Student: The target is bacterial ADP-ribosylation/crystallin J1: MNTTNTKTLYRPVGQAELDLIAASTWRRFPPRLDWQPIFYPVLTEEYAIFIAKQWNTKDPNSGFVGYVLQFDIDADYVQQFPVQNVGGPESLELWVPAEELETFNDQIVGTIQVIYEFRS

The starting nanobody, numbered sequentially, is: QVQLVESGGGLVQAGGSLRLSCAASGSYFRAKVMGWYRQAPGKQRELVAAIFFAGGTKYGDFVKGRFTISRGNAKNTVYLQMNSLSVEDTAVYYCAASYDNFNTVGFSYWGQGTQVTVSS

Tutor: None of these binders has been made or tested, so structures and outcomes alike are predictions.

Student: Is R30V, in CDR1, favourable or unfavourable for binding?

Tutor: Neither; it is predicted to be neutral. Binder Arg30 lies against target Val86 and Gly87 and hydrogen-bonds to the Val86 backbone. Valine keeps only the Val86 packing, so that bond seems dispensable. The start remains the baseline.

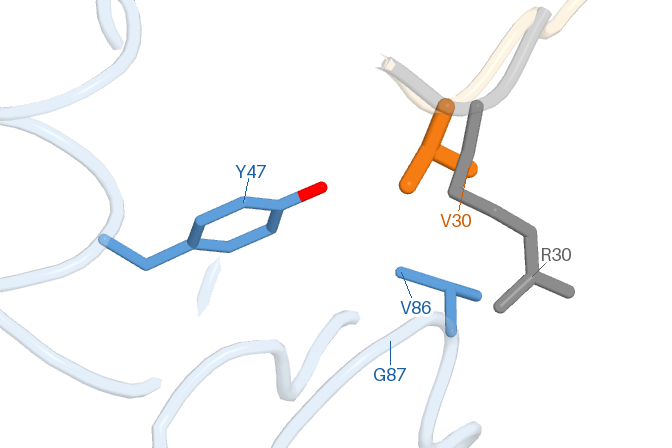
R30V with target Tyr47, Val86 and Gly87, showing the old side chain in gray, the new in orange and target residues in blue. The close-ups each come from a single predicted structure, whose polar contacts are dashed; the text follows the consensus of the predictions, so the two can differ.

Student: Would I regret ordering A54L/F102Q?

Tutor: Probably; predicted binding gets worse. In the baseline, CDR2's Ala54 touches target Ile38 and Trp95, while CDR3's Phe102 rests on target Glu17, Leu20 and Pro30. The variant cannot be placed reliably, and neither change can be blamed alone.

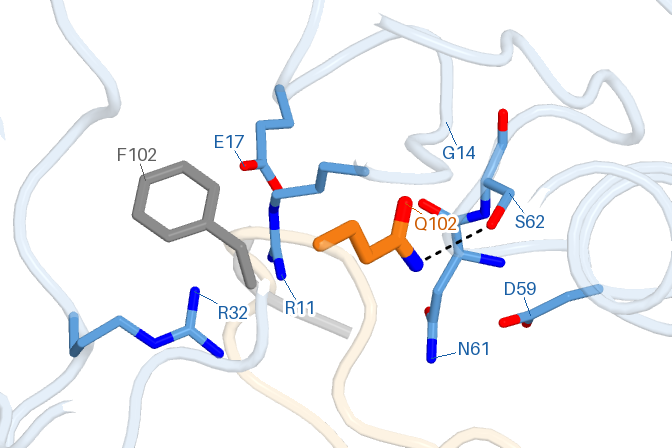
F102Q with target Arg11, Glu17 and Arg32.

Student: Does Y99L, in CDR3, cost us anything?

Tutor: Yes, modelled binding drops. Tyr99 packs against target Ile51 and Trp55 and hydrogen-bonds to Asn56, Asp59 and Ser62. Leucine has neither the ring nor the hydroxyl, a plausible cause, though its pose is uncertain.

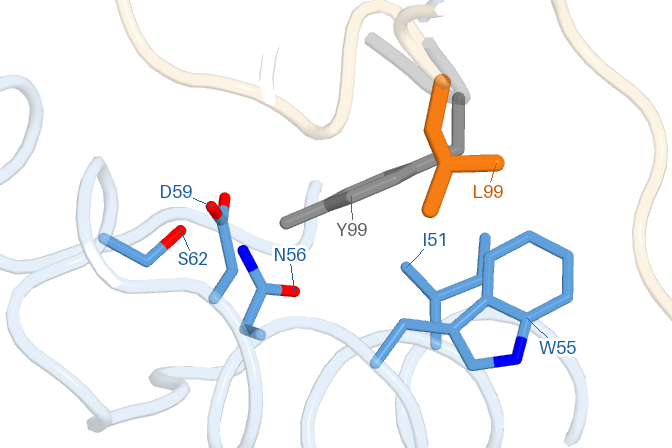
Y99L with target Ile51, Trp55 and Asp59.

Student: Should I expect Y99K/G106F to leave binding intact, or change it?

Tutor: Expect a change for the worse. Lysine removes the same ring, while phenylalanine adds bulk where CDR3's Gly106 only grazes target Trp35. Either could hurt, and no dependable structure tells us which.

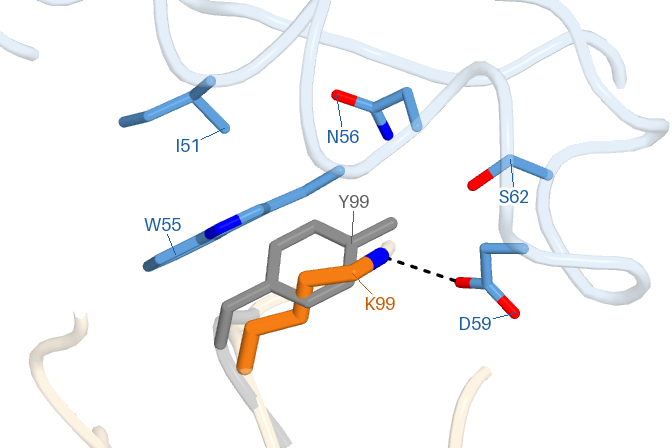
Y99K with target Trp55, Asn56 and Ser62.

Student: Is S108R, in CDR3, favourable or unfavourable?

Tutor: Strongly unfavourable, by prediction. Ser108 hydrogen-bonds to target Asp59. Arginine could in principle pair with that acid, but may be too long for the space; its placement is unresolved.

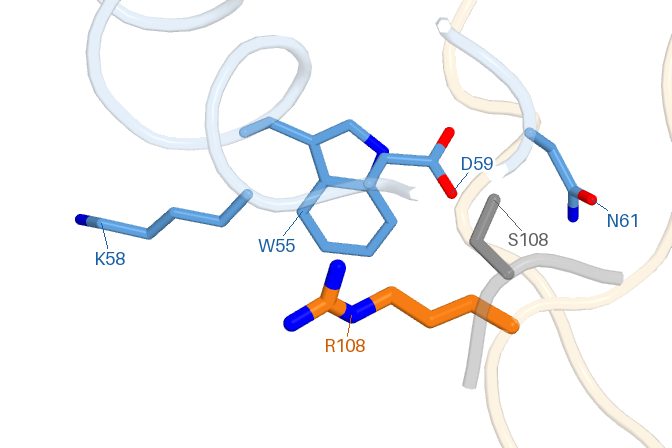
S108R with target Trp55, Lys58 and Asp59.

Student: Is S108K something I'd regret ordering?

Tutor: Probably; computed binding is far worse. Again no trustworthy pose emerges, but the two results suggest that a long, positive side chain cannot replace serine's small hydroxyl beside target Asp59.

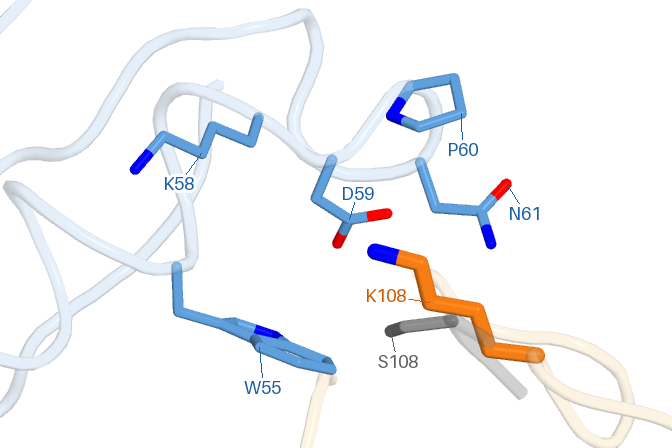
S108K with target Lys58, Asp59 and Asn61.

Student: Does F53N, in CDR2, cost any binding?

Tutor: No cost; predicted binding holds. Phe53 only brushes target Trp95, whereas asparagine packs against and hydrogen-bonds to target Tyr40. Binder Tyr99 meanwhile loses contacts with target Asn56 and Asp59, perhaps offsetting that. The baseline stays.

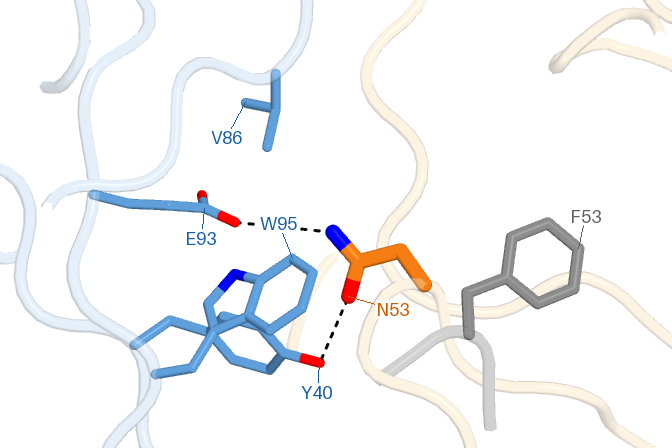
F53N with target Tyr40 and Trp95.

Student: Should F52S, next door, leave binding intact or change it?

Tutor: It is predicted to change it for the better. Phe52 contacts target Trp35 and Pro37; serine keeps only Trp35, and the binder shifts. Binder Ala31, Ala50 and Phe53 now meet target Trp55, Trp35 and Trp95, respectively. Binder Arg30 loses its hydrogen bond, and Ala54 leaves target Ile38 and Trp95. The smaller residue may allow a better overall fit. This becomes the baseline.

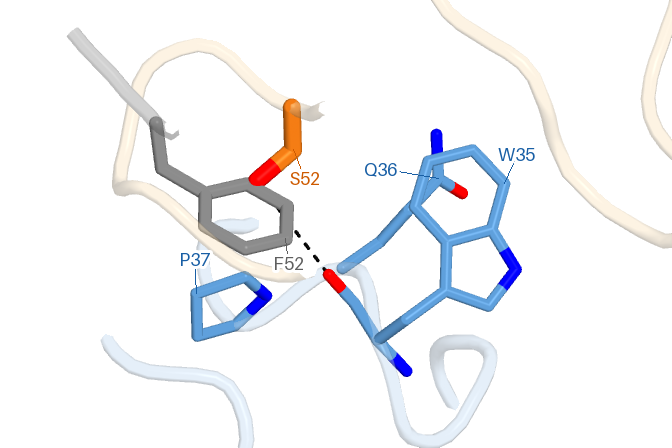
F52S with target Trp35, Gln36 and Pro37.

Student: Is R30F/G106S favourable or unfavourable?

Tutor: Favourable in the predictions, so both carry forward. Binder Arg30 by now lacks a stable partner, while phenylalanine settles against target Val86 and Gly87, a surface suited to a nonpolar ring. Binder Gly106 hardly reaches target Asp59 and Asn61, while serine hydrogen-bonds to Asp59 and the Asn61 backbone. Binder Asn103 also gains a bond to Asn61 as Thr104 loses one. This step cannot divide the credit.

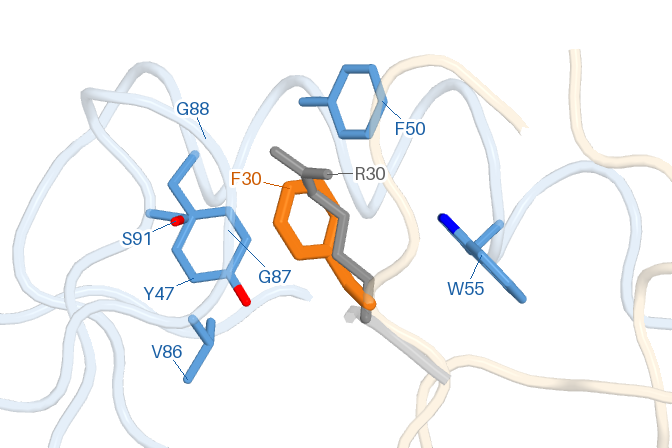
R30F with target Tyr47, Phe50, Val86 and Gly87.

Student: Would I regret ordering S106R/F107L?

Tutor: Probably; modelled binding falls sharply. Binder Arg106 still bonds to target Asn61 but loses serine's bond to Asp59, and binder position 107 makes little contact either way. Neighbouring hydrogen bonds rearrange, with binder Ser108 leaving the target Trp55 backbone for Asp59 and Asn61. Together the changes may disturb how CDR3 sits.

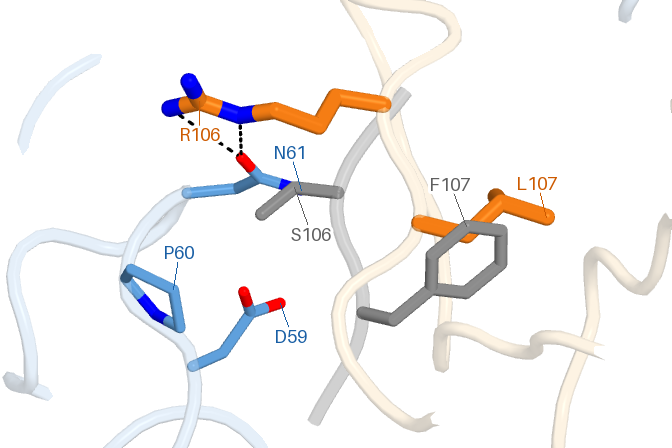
S106R/F107L with target Asp59, Pro60 and Asn61.

Student: Does F53W cost us anything?

Tutor: No, computed binding holds. Either ring rests on target Trp95. Binder Phe29 and Phe30 pick up some packing without evident benefit, so the baseline keeps Phe53.

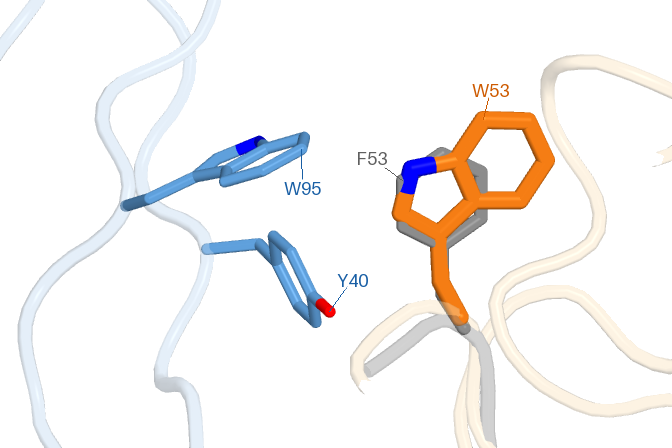
F53W with target Tyr40 and Trp95.

Student: Should I expect F102P to alter binding?

Tutor: Expect it to stay intact. Binder Phe102 covers target Ala16, Glu17, Leu20 and Pro30, while proline reaches only Glu17. That broad contact apparently contributes less than its size suggests. The baseline is unchanged.

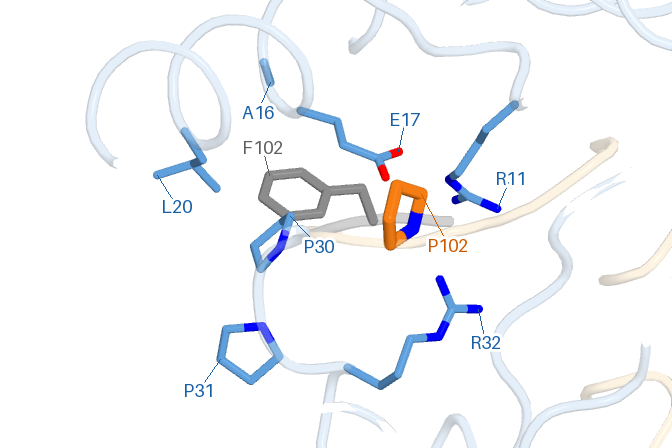
F102P with target Ala16, Glu17, Leu20 and Pro30.

Student: Is Y109R, at the end of CDR3, favourable or unfavourable?

Tutor: Unfavourable, as modelled. Tyr109 lies against target Trp55 and Lys58 and hydrogen-bonds to the Gln54 backbone. Arginine keeps that bond and the Trp55 contact, but its positive charge probably repels Lys58. Binder Ser108 also loses its hold on Trp55.

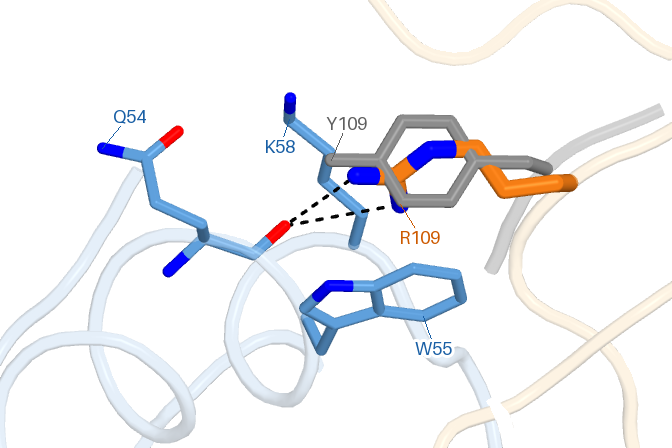
Y109R with target Gln54, Trp55 and Lys58.

Student: Is T57G, in CDR2, an order I'd regret?

Tutor: Not really; predicted binding is about the same. Threonine and glycine both merely skim target Trp35, so there seems little to lose. The baseline keeps threonine.

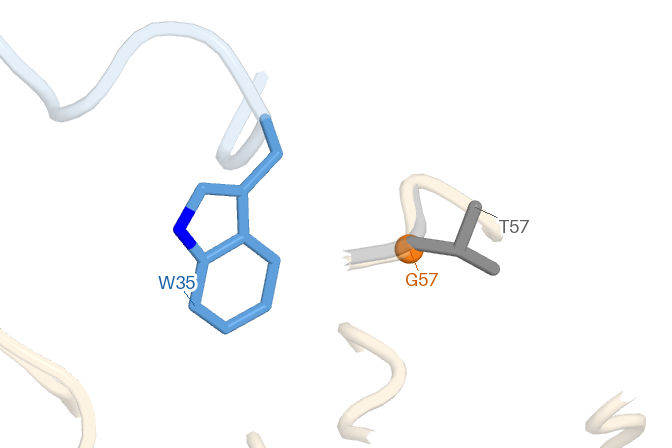
T57G with target Trp35.

Student: Does S108D cost any binding?

Tutor: Yes, a loss is predicted. In this baseline, binder Ser108 hydrogen-bonds to the target Trp55 backbone and touches Trp55 and Lys58. Aspartate keeps only the Trp55 packing and brings negative charge near target Asp59. Binder Asn103 and Ser106 also lose bonds to target Asn61. With both charges faring poorly, this position seems to need something small and neutral.

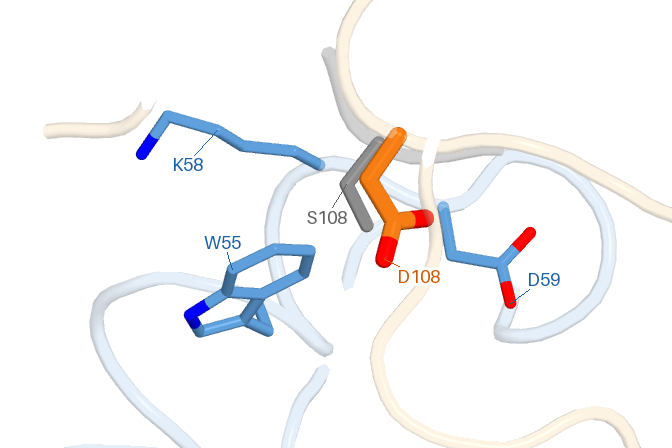
S108D with target Trp55, Lys58 and Asp59.

Student: Would K32F/Y99H leave binding intact, or change it?

Tutor: The predicted change is much for the worse. CDR1's Lys32 lies against target Tyr40 and forms a salt bridge with Glu93, which phenylalanine cannot make. Histidine is smaller and more polar than binder Tyr99, so may cover target Ile51 and Trp55 less well. The variant's pose is uncertain, as is each change's share.

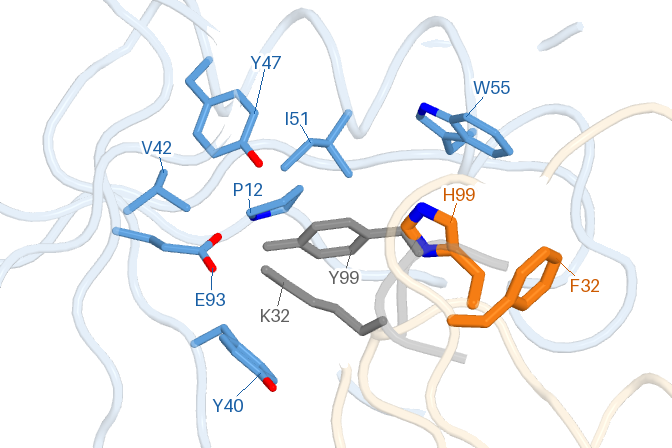
K32F/Y99H with target Tyr40, Ile51, Trp55 and Glu93.

Student: Is Y109G favourable or unfavourable?

Tutor: Unfavourable for computed binding. Glycine gives up tyrosine's contacts with target Gln54, Trp55 and Lys58. Binder Val2 also leaves Trp55, although binder Tyr28 reaches it. Taken with Y109R, this suggests that the aromatic ring matters.

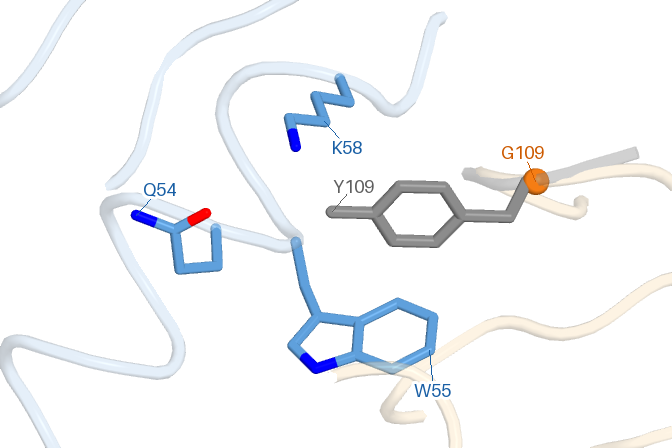
Y109G with target Gln54, Trp55 and Lys58.

Student: Would I regret ordering F29E, in CDR1?

Tutor: No, it improves predicted binding and is kept. Phe29 makes only glancing contact with target Trp55 and Val86, as does glutamate with Val86 and Gly87, so direct contacts don't explain the gain. Binder Phe30, however, now reaches target Ile51 and Trp55, suggesting that the benefit comes through this neighbour.

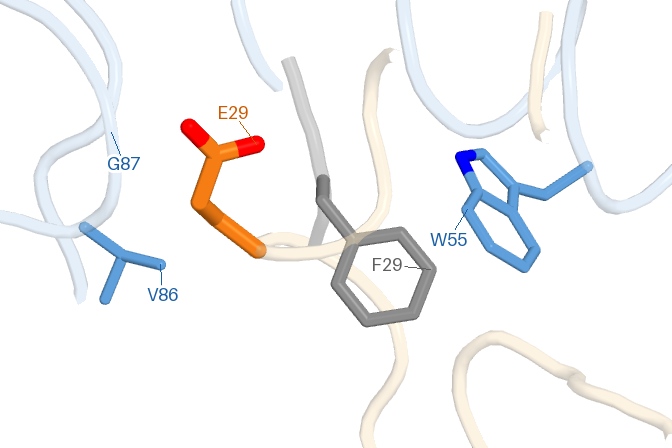
F29E with target Trp55, Val86 and Gly87.

Student: Which design is best overall?

Tutor: F29E/R30F/F52S/G106S, which has a confidently modelled interface and is predicted to bind far better than the start: QVQLVESGGGLVQAGGSLRLSCAASGSYEFAKVMGWYRQAPGKQRELVAAISFAGGTKYGDFVKGRFTISRGNAKNTVYLQMNSLSVEDTAVYYCAASYDNFNTVSFSYWGQGTQVTVSS

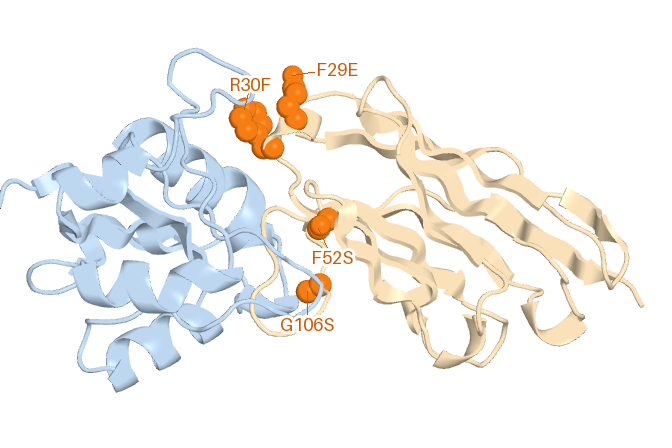
The final complex, with the target in pale blue, the binder in pale orange and side chains that differ from the start as orange spheres.

Student: What does this target want from a binder?

Tutor: The predictions favor aromatic rings at binder positions 30, 99 and 109, gathered around target Trp55, with Phe30 also spanning target Tyr47, Phe50, Ile51 and Val86. They favor small, neutral hydroxyls in CDR3: Ser106 bonding to target Asp59 and Asn61, and Ser108 to the Trp55 backbone. Phe30 and Ser106 are supported only as a pair. Beside target Trp35, binder position 52 does better with serine than phenylalanine.

The best model also keeps salt bridges from binder Lys32 to target Glu93 and from binder Asp100 to target Arg11 and Arg32, though no step isolates them. Binder positions 53, 57 and 102 look tolerant, and 29 does better as glutamate than phenylalanine. The predictions argue against either charge at 108, losing the tyrosine at 99 or 109, and, more tentatively, bulk at 106.